The target was a DUF1795 domain-containing protein from Deinococcus. Its binding site spanned a set of strands, the helical surface beside them and nearby loops, and the binder was a 120-residue nanobody. All structures and binding outcomes here were computed rather than measured.

Target sequence: MRHPCVLPVLLTAALGAAQAATFTSPRDGLSVTAPPGWLKRDVAGVTVKYAAPTTVQGFRPNINVVVQTLKTPMTLAQYYARSAADLKLLLPGGKILGNAPLTFGGIKGSQTTYQGRQGARTLYYQSAYILRGKKAYLITGTTLKGAGAEAALKKVMTPFVKSFRFTK

Starting nanobody: EVQLVESGGGLVQPGGSLRLSCTTSTSGGFVYLTGWYRQAPGKQRELVASIDKYEITNYADSMKGRFTISRDNARNTVFLEMNNLTTEDTAVYYCNARLEGRLGYGADYWGQGTQVTVSS

In silico complex, binder last:
């Protein structure tokens, strides 16, 4: 009078969604959330860089986070005016395409879109930035110039910029 | 524009020392990495040492312990101190600066080079 028991307990394996990794820089006092599917790259002097999983006509889209130390504090208008002047001198084929307000990290900032040449390629840049004291915090996405590639970059950049937090 | 001026090269006997300097002048942008490279006759250009804006250094394995890279931010100058030189260190030494614009675009600049000759 022994029964082979059927266990009534259902064990459900939870299929958790992979969480996007948070990158924290203690040195620069910030954190961001990795763009899904993008690969982190360690680059000397850069807070963090992410590379796209695929190329666009042989170009690999990328996003970097950098922190620049200014000689003196600047307003957004001063930073933009200086940056626009420098673009003409330093970036072959450099041209500003747009500039608009963008708040991130709890600070009112700007986003500037621009283009320039790298060899035979025309590249598209989307740079979001905020200023705090003598620091400029920049998130710059780069891809090949072209409507499809630009739209794809924007879709990645928007949530990535929103993920920015100060940690100190 | 960006200018890189190297100095400190010359003729030295084996076992000797030299100090190279690289001064960066820029009207715009931010230097985030400076490196010394060398090219001997018939060879490819190779990294010697680099230093970033956080003062983190990197050395080619063959230079460890003999060469020291450092910076003086007040003068926008990076130094390469080279000790215990041998004839294998004879090359043109180039300064390279990687900078970014205020909008985050990157650019790469090279000096004209300075000759180092180690011979008896």
């Amino acid at each position: 009078m022994r029964h082979p028991c059927v266990l009534p307990v259902l064990l459900t394996a939870a299929l958790g969604a992979a969480q996007a990794a948070t990158f924290t820089s203690p040195r620069d006092g910030l954190s961001v959330t990795a763009p899904p599917g993008w690969l982190k790259r360690d680059v000397a002097g850069v807070t963090v860089k992410y590379a796209a999983p695929t190329t666009v006509q042989g170009f690999r889209p990328n996003i970097n986070v950098v922190v620049q130390t200014l000689k003196t504090p600047m307003t957004l208008a001063q930073y933009y005016a200086r940056s626009a002047a420098d673009l003409k001198l330093l970036l072959p084929g450099g041209k500003i395409l747009g500039n608009a307000p963008l708040t991130f990290g709890g600070i009112k900032g700007s986003q500037t879109t621009y283009q320039g040449r790298q060899g035979a390629r025309t590249l598209y840049y989307q740079s979001a930035y905020i200023l705090r004291g003598k620091k400029a915090y920049l998130i710059t996405g780069t891809t090949l110039k072209g409507a499809g590639a630009e739209a794809a970059l924007k879709k990645v950049m928007t949530p990535f910029v929103k993920s920015f937090r100060f940690t100190k | 524009e960006v200018q890189l001026v190297e100095s400190g090269g010359g003729l030295v006997q084996p076992g000797g020392s030299l100090r190279l300097s690289c001064t960066t002048s820029t009207s715009g942008g931010f230097v985030y990495l400076t490196g010394w490279y060398r090219q001997a006759p018939g060879k490819q250009r190779e990294l010697v040492a680099s230093i970033d804006k956080y003062e983190i250094t990197n050395y080619a394995d063959s230079m460890k312990g003999r060469f020291t890279i450092s910076r003086d931010n007040a003068r926008n100058t990076v130094f390469l101190e080279m000790n215990n030189l041998t004839t294998e260190d004879t090359a043109v030494y180039y300064c390279n600066a990687r900078l970014e614009g205020r909008l985050g675009y990157g650019a790469d600049y090279w000096g004209q080079g300075t000759q180092v000759t180690v011979s008896s």

Residues are numbered sequentially along each chain, without an antibody scheme. Each mutant was made from and compared with the parent sequence, meaning the best design up to that point.

The first mutant, R102G, changed the nanobody's third binding loop, CDR3. Arg102 lay against the target's helical Tyr79, Arg82 and Ser83 and formed a salt bridge with Asp86. The predicted call was reduced binding. Glycine made only backbone hydrogen bonds, to target Gln68 and Tyr79, and the nanobody shifted, probably for want of a large side chain resting on the helix.

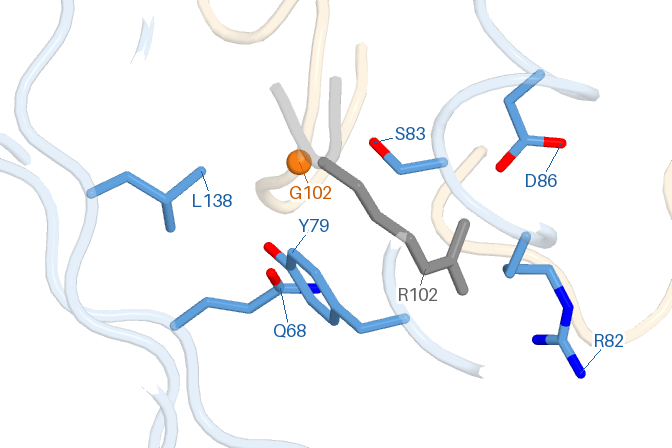
R102G, with the old side chain in gray, the new residue in orange and target residues, including Tyr79, Arg82 and Asp86, in blue. Here and below, any dashes link polar atoms that lie close in one sampled model; a bond that most other predictions lack is treated as absent in the text.

S27L replaced a CDR1 serine whose backbone hydrogen-bonded to target Arg82. After this replacement, the predicted affinity was lower. Leucine reached target Leu89 and Leu90 instead, but the nanobody also lost contacts with Ala44 and Gly45, which may have outweighed the new hydrophobic packing.

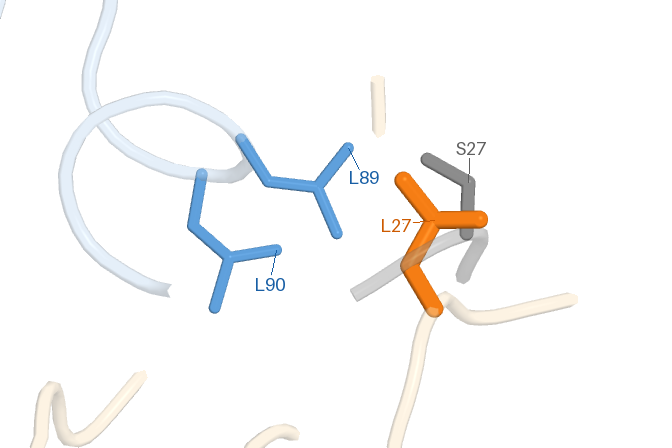
S27L near target Leu89 and Leu90, with the old binder laid onto the new pose.

Y32K+Y54N exchanged two tyrosines. Tyr32 in CDR1 rested on target Gly45 and Val46, while Tyr54 in CDR2 met Arg27, Asp28 and Gly45, hydrogen-bonding to Asp28. The change badly hurt predicted binding. The nanobody could no longer be placed reliably, so lost aromatic packing is only a plausible cause, and neither replacement can be blamed alone.

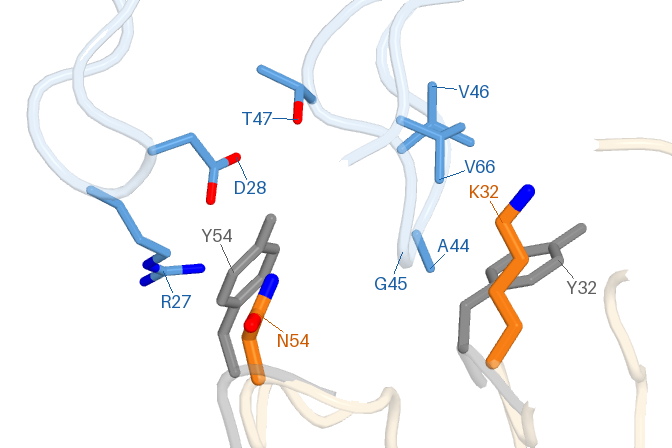
Y32K+Y54N among target Arg27, Asp28, Gly45 and Val46.

D52T+R102V altered the helix-facing Arg102 along with Asp52, a CDR2 residue that touched target Ala44 and hydrogen-bonded to the Gly45 backbone. For this binder, the pair greatly hindered modelled binding. No dependable pose emerged. Short, branched side chains may have loosened two separate footholds at once.

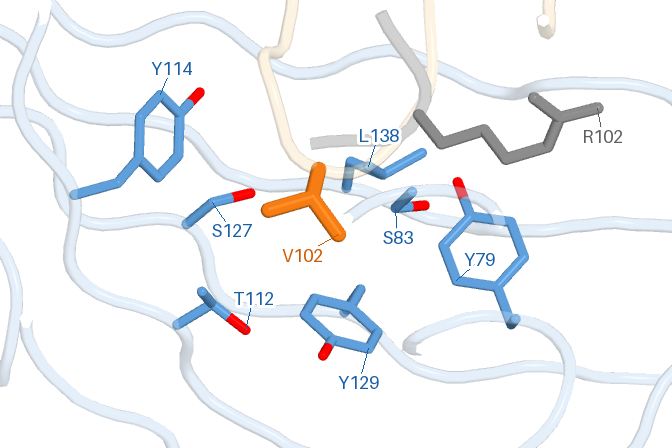
R102V with target residues including Tyr79, Ser83 and Tyr114.

Y54W+R102D changed the nanobody's partners for target Asp28 and Asp86, respectively. The prediction was sharply reduced binding, with no clear bound arrangement. Aspartate could be repelled by Asp86, and tryptophan lacks tyrosine's hydroxyl, but these effects could not be separated.

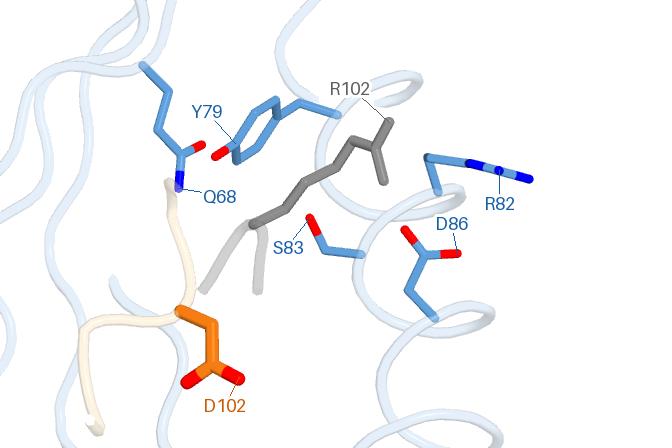
R102D laid onto the earlier design's pose, beside target Tyr79, Arg82 and Asp86.

G104S added a side chain to a CDR3 glycine that only grazed target Asn64, Tyr114, Leu138 and Thr140. Afterward, the expected affinity was far lower, and the complex was too uncertain to interpret. Glycine may be needed to fit close to the strands, or to let the loop bend in a way other residues resist.

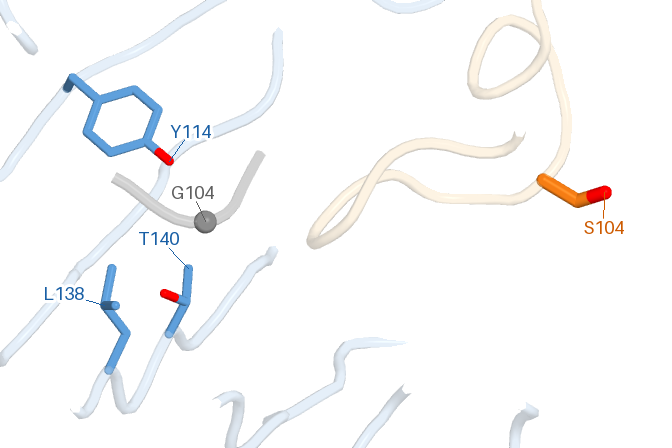
G104S laid onto the earlier design's pose, near target Tyr114, Leu138 and Thr140.

G101D replaced another CDR3 glycine, whose backbone hydrogen-bonded to target Gln68. The change severely hurt computed binding and left no trustworthy pose. Aspartate both restricts the backbone and adds a charge, and either might have disturbed the loop's fit.

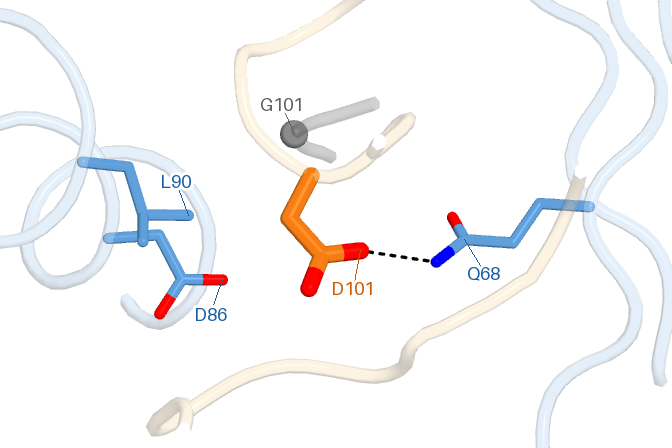
G101D with target Gln68, Asp86 and Leu90.

L33R swapped a CDR1 leucine that leaned on target Ala44. For this nanobody, arginine hindered predicted binding. It only brushed Ala44, and binder Asp52 lost its packing on the same target loop. A new contact between binder Tyr109 and target Leu90 apparently did not make up for that.

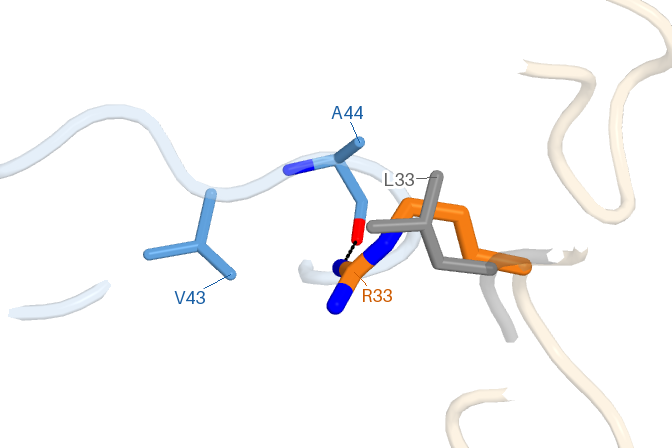
L33R beside target Val43 and Ala44.

R102T+L103F changed Arg102 and its neighbor. Leu103 sat among target Ser83, Thr112, Tyr114 and Tyr129, with its backbone hydrogen-bonded to Tyr114, Ser127 and Thr140. The predicted call was weaker binding. Phenylalanine kept those contacts and added target Tyr80, Ala84, Leu87 and Ile96, whereas threonine touched only Asp86. Losing arginine may have masked a useful phenylalanine, or the ring may have crowded the pocket.

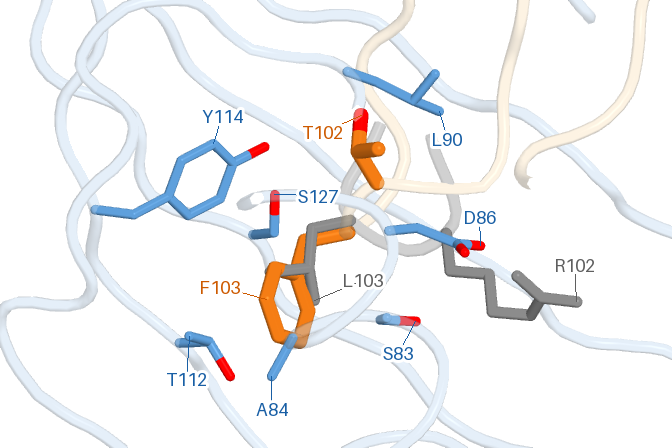
R102T+L103F among target Ser83, Asp86, Thr112 and Tyr114.

L103M changed only the leucine in that pocket between helix and strands. After this replacement, the modelled affinity was much lower, and no reliable placement was found. Flexible methionine may fill the space less well than branched leucine, though the contacts do not explain so large a drop.

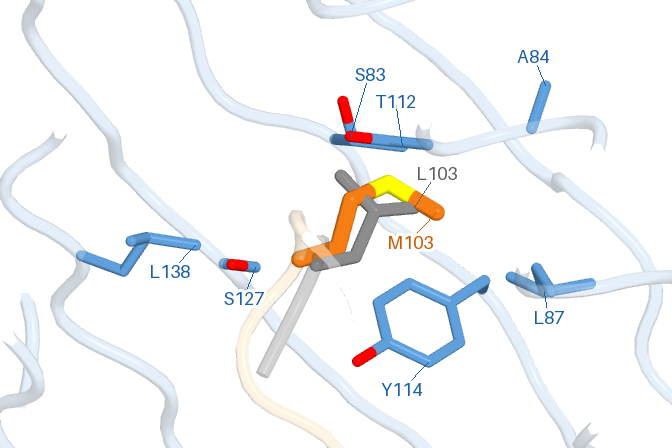
L103M with target Ser83, Leu87, Thr112 and Tyr114.

D52T+G104V replaced the aspartate bonded to target Gly45 and the glycine skimming the strands near Tyr114. The change strongly hurt predicted binding, leaving the pose unresolved. This agreed with a need for glycine at binder position 104, although Thr52 could also have contributed.

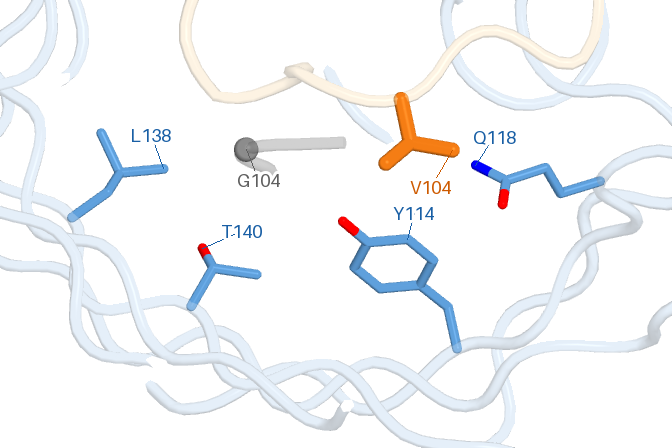
G104V laid onto the earlier design's pose, near target Tyr114, Leu138 and Thr140.

G106F replaced a CDR3 glycine that had no consistent contact with the target. For this binder, it helped predicted binding, and the mutant became the parent sequence. The ring settled against target Val46, Asn64 and Val66. Covering this largely hydrophobic patch probably outweighed the loss of binder Glu100's hydrogen bond to target Gln68.

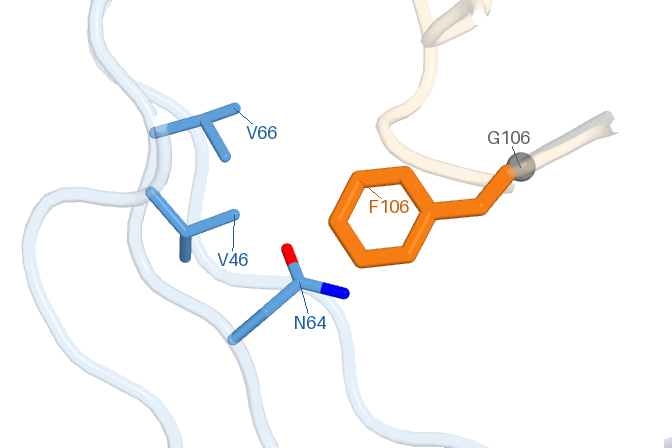
G106F with target Val46, Asn64 and Val66.

R102Q put a neutral residue in place of the arginine paired with target Asp86. The computed verdict was reduced binding. Glutamine still lay against target Tyr79, Arg82 and Ser83, and binder Glu100 regained its bond to Gln68. The salt bridge was gone, however, and the smaller side chain seemingly offered too little in exchange.

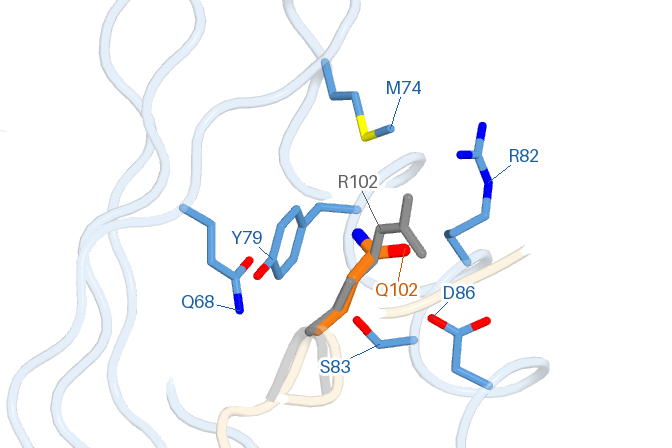
R102Q beside target Tyr79, Arg82, Ser83 and Asp86.

E100I+R102Y changed that same arginine together with Glu100, which touched target Val66 and Gln68. After these replacements, the predicted affinity was higher, and both entered the parent sequence. Isoleucine kept the Val66 contact, while tyrosine spread across target Tyr79, Arg82, Ser83 and Asp86. The backbones of binder Tyr102 and Gly29 gained hydrogen bonds to Asp86, though Gly101 lost its bond to Gln68. A broad ring may cover the helix without placing a positive charge near Arg82, but neither replacement was tested alone.

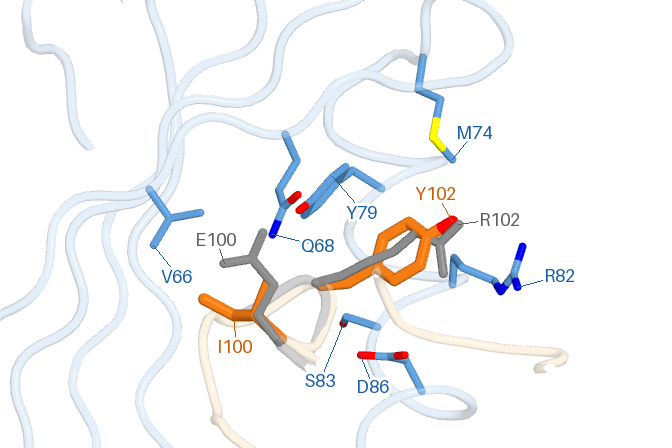
E100I+R102Y with target Val66, Gln68, Tyr79, Arg82 and Asp86.

I100T+A107L replaced the new isoleucine on target Val66 and a CDR3 alanine that just reached Leu90. The change helped modelled binding, and both replacements were carried forward. Threonine held on to Val66 and hydrogen-bonded to target Gln68, while leucine packed against Leu90. Binder Gly101 recovered its Gln68 bond, though Gly29 and Tyr102 let go of Asp86. The gain could reflect the polar match, the added hydrophobic contact or both.

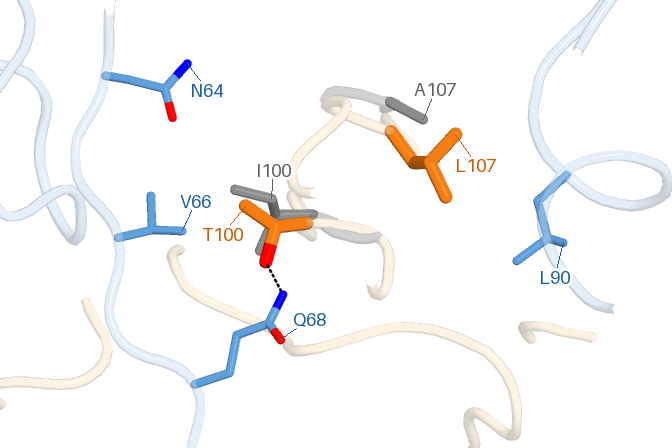
I100T+A107L with target Asn64, Val66, Gln68 and Leu90.

D52R+K53F altered two CDR2 residues lying against target Gly45. Asp52 hydrogen-bonded to that residue's backbone, and Lys53 to the backbone of Val67. For this nanobody, the pair greatly hindered predicted binding. Both bonds vanished, and the new side chains made only glancing contact around target Ala44. Binder Phe30 and Tyr32 lost packing too, suggesting that the bulkier residues unsettled neighboring CDR1.

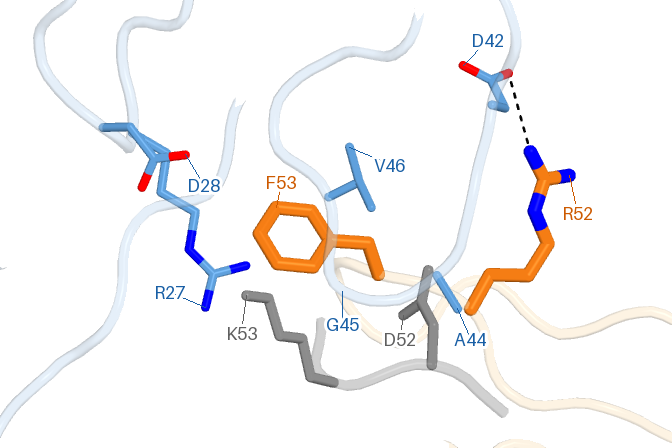
D52R+K53F near target Asp42, Ala44 and Val46, with the old binder laid onto the new pose.

Y54L+L103P replaced the tyrosine bonded to target Asp28 and the pocket leucine beside Tyr114. The predicted call was far weaker binding, without a credible pose. Proline has no backbone NH and could disrupt hydrogen bonding to the strands, while a leucine side chain cannot bond to Asp28. Either might account for the result.

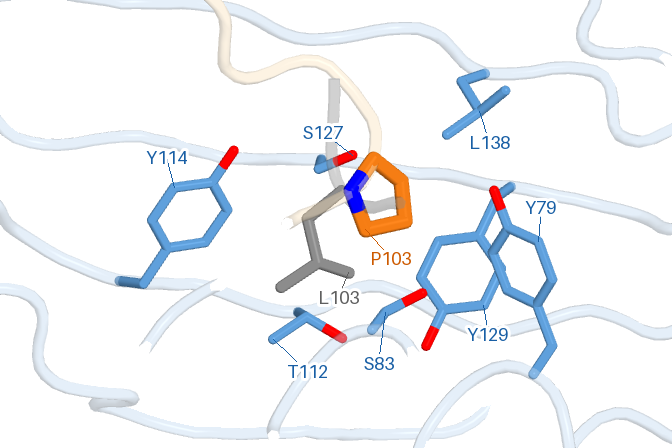
L103P among target Ser83, Thr112, Tyr114, Ser127 and Tyr129.

F30G+D52Y changed Phe30, a CDR1 residue resting on target Gln68, Thr69 and Leu70, plus Asp52 at the target's Gly45 loop. Afterward, the expected affinity was far lower. Glycine made no lasting contact, and tyrosine touched Gly45 without the hydrogen bond. The nanobody shifted and its Ser27 and Tyr32 lost their contacts, probably because two supports had weakened together.

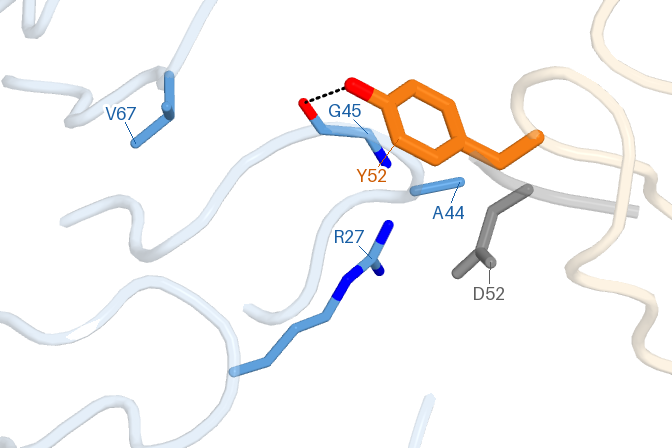
D52Y with target Arg27, Ala44, Gly45 and Val67.

The best design overall was the parent sequence carrying E100T+R102Y+G106F+A107L relative to the start. All four replacements lay in CDR3. It was predicted to bind far better than the starting nanobody, with a confidently modelled interface.

Final nanobody: EVQLVESGGGLVQPGGSLRLSCTTSTSGGFVYLTGWYRQAPGKQRELVASIDKYEITNYADSMKGRFTISRDNARNTVFLEMNNLTTEDTAVYYCNARLTGYLGYFLDYWGQGTQVTVSS

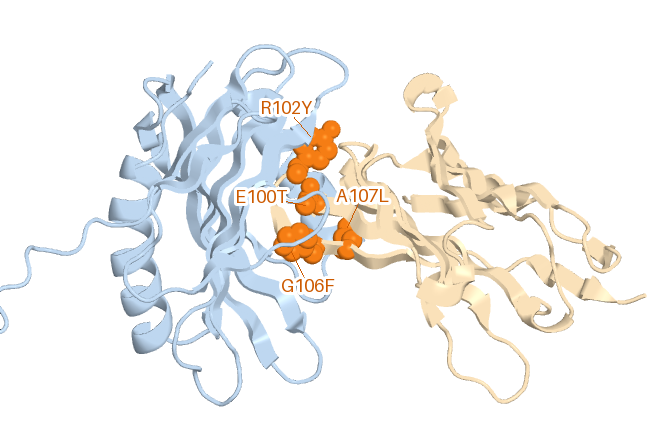
The final complex, with the target in pale blue, the binder in pale orange and the side chains that differ from the start as orange spheres.

For this target, the predictions favor a CDR3 that bridges the strands and the helix. At its center, binder Leu103 fills the pocket by target Tyr114 and Tyr129 while its backbone bonds to the strands, and Tyr105 covers target Leu87 and Leu91. Binder position 102 seems to need a large side chain along target Tyr79, Arg82 and Ser83, with tyrosine in the best design. The clearest single gain came from phenylalanine at 106, against target Val46 and Asn64. A small polar threonine at 100, facing target Gln68, and a hydrophobic leucine at 107, facing Leu90, were favored as a pair.

The predictions also favor keeping the nanobody's other loops intact: aromatic Phe30, Tyr32 and Tyr54, hydrophobic Leu33, small Ser27, and the hydrogen bonds from Asp52 and Lys53 to the target backbone, although much of that evidence came from paired replacements. They argue against adding side chains at binder Gly101 or Gly104, shrinking position 102, putting methionine or proline at 103, or crowding the target's Ala44 and Gly45 with bulkier residues.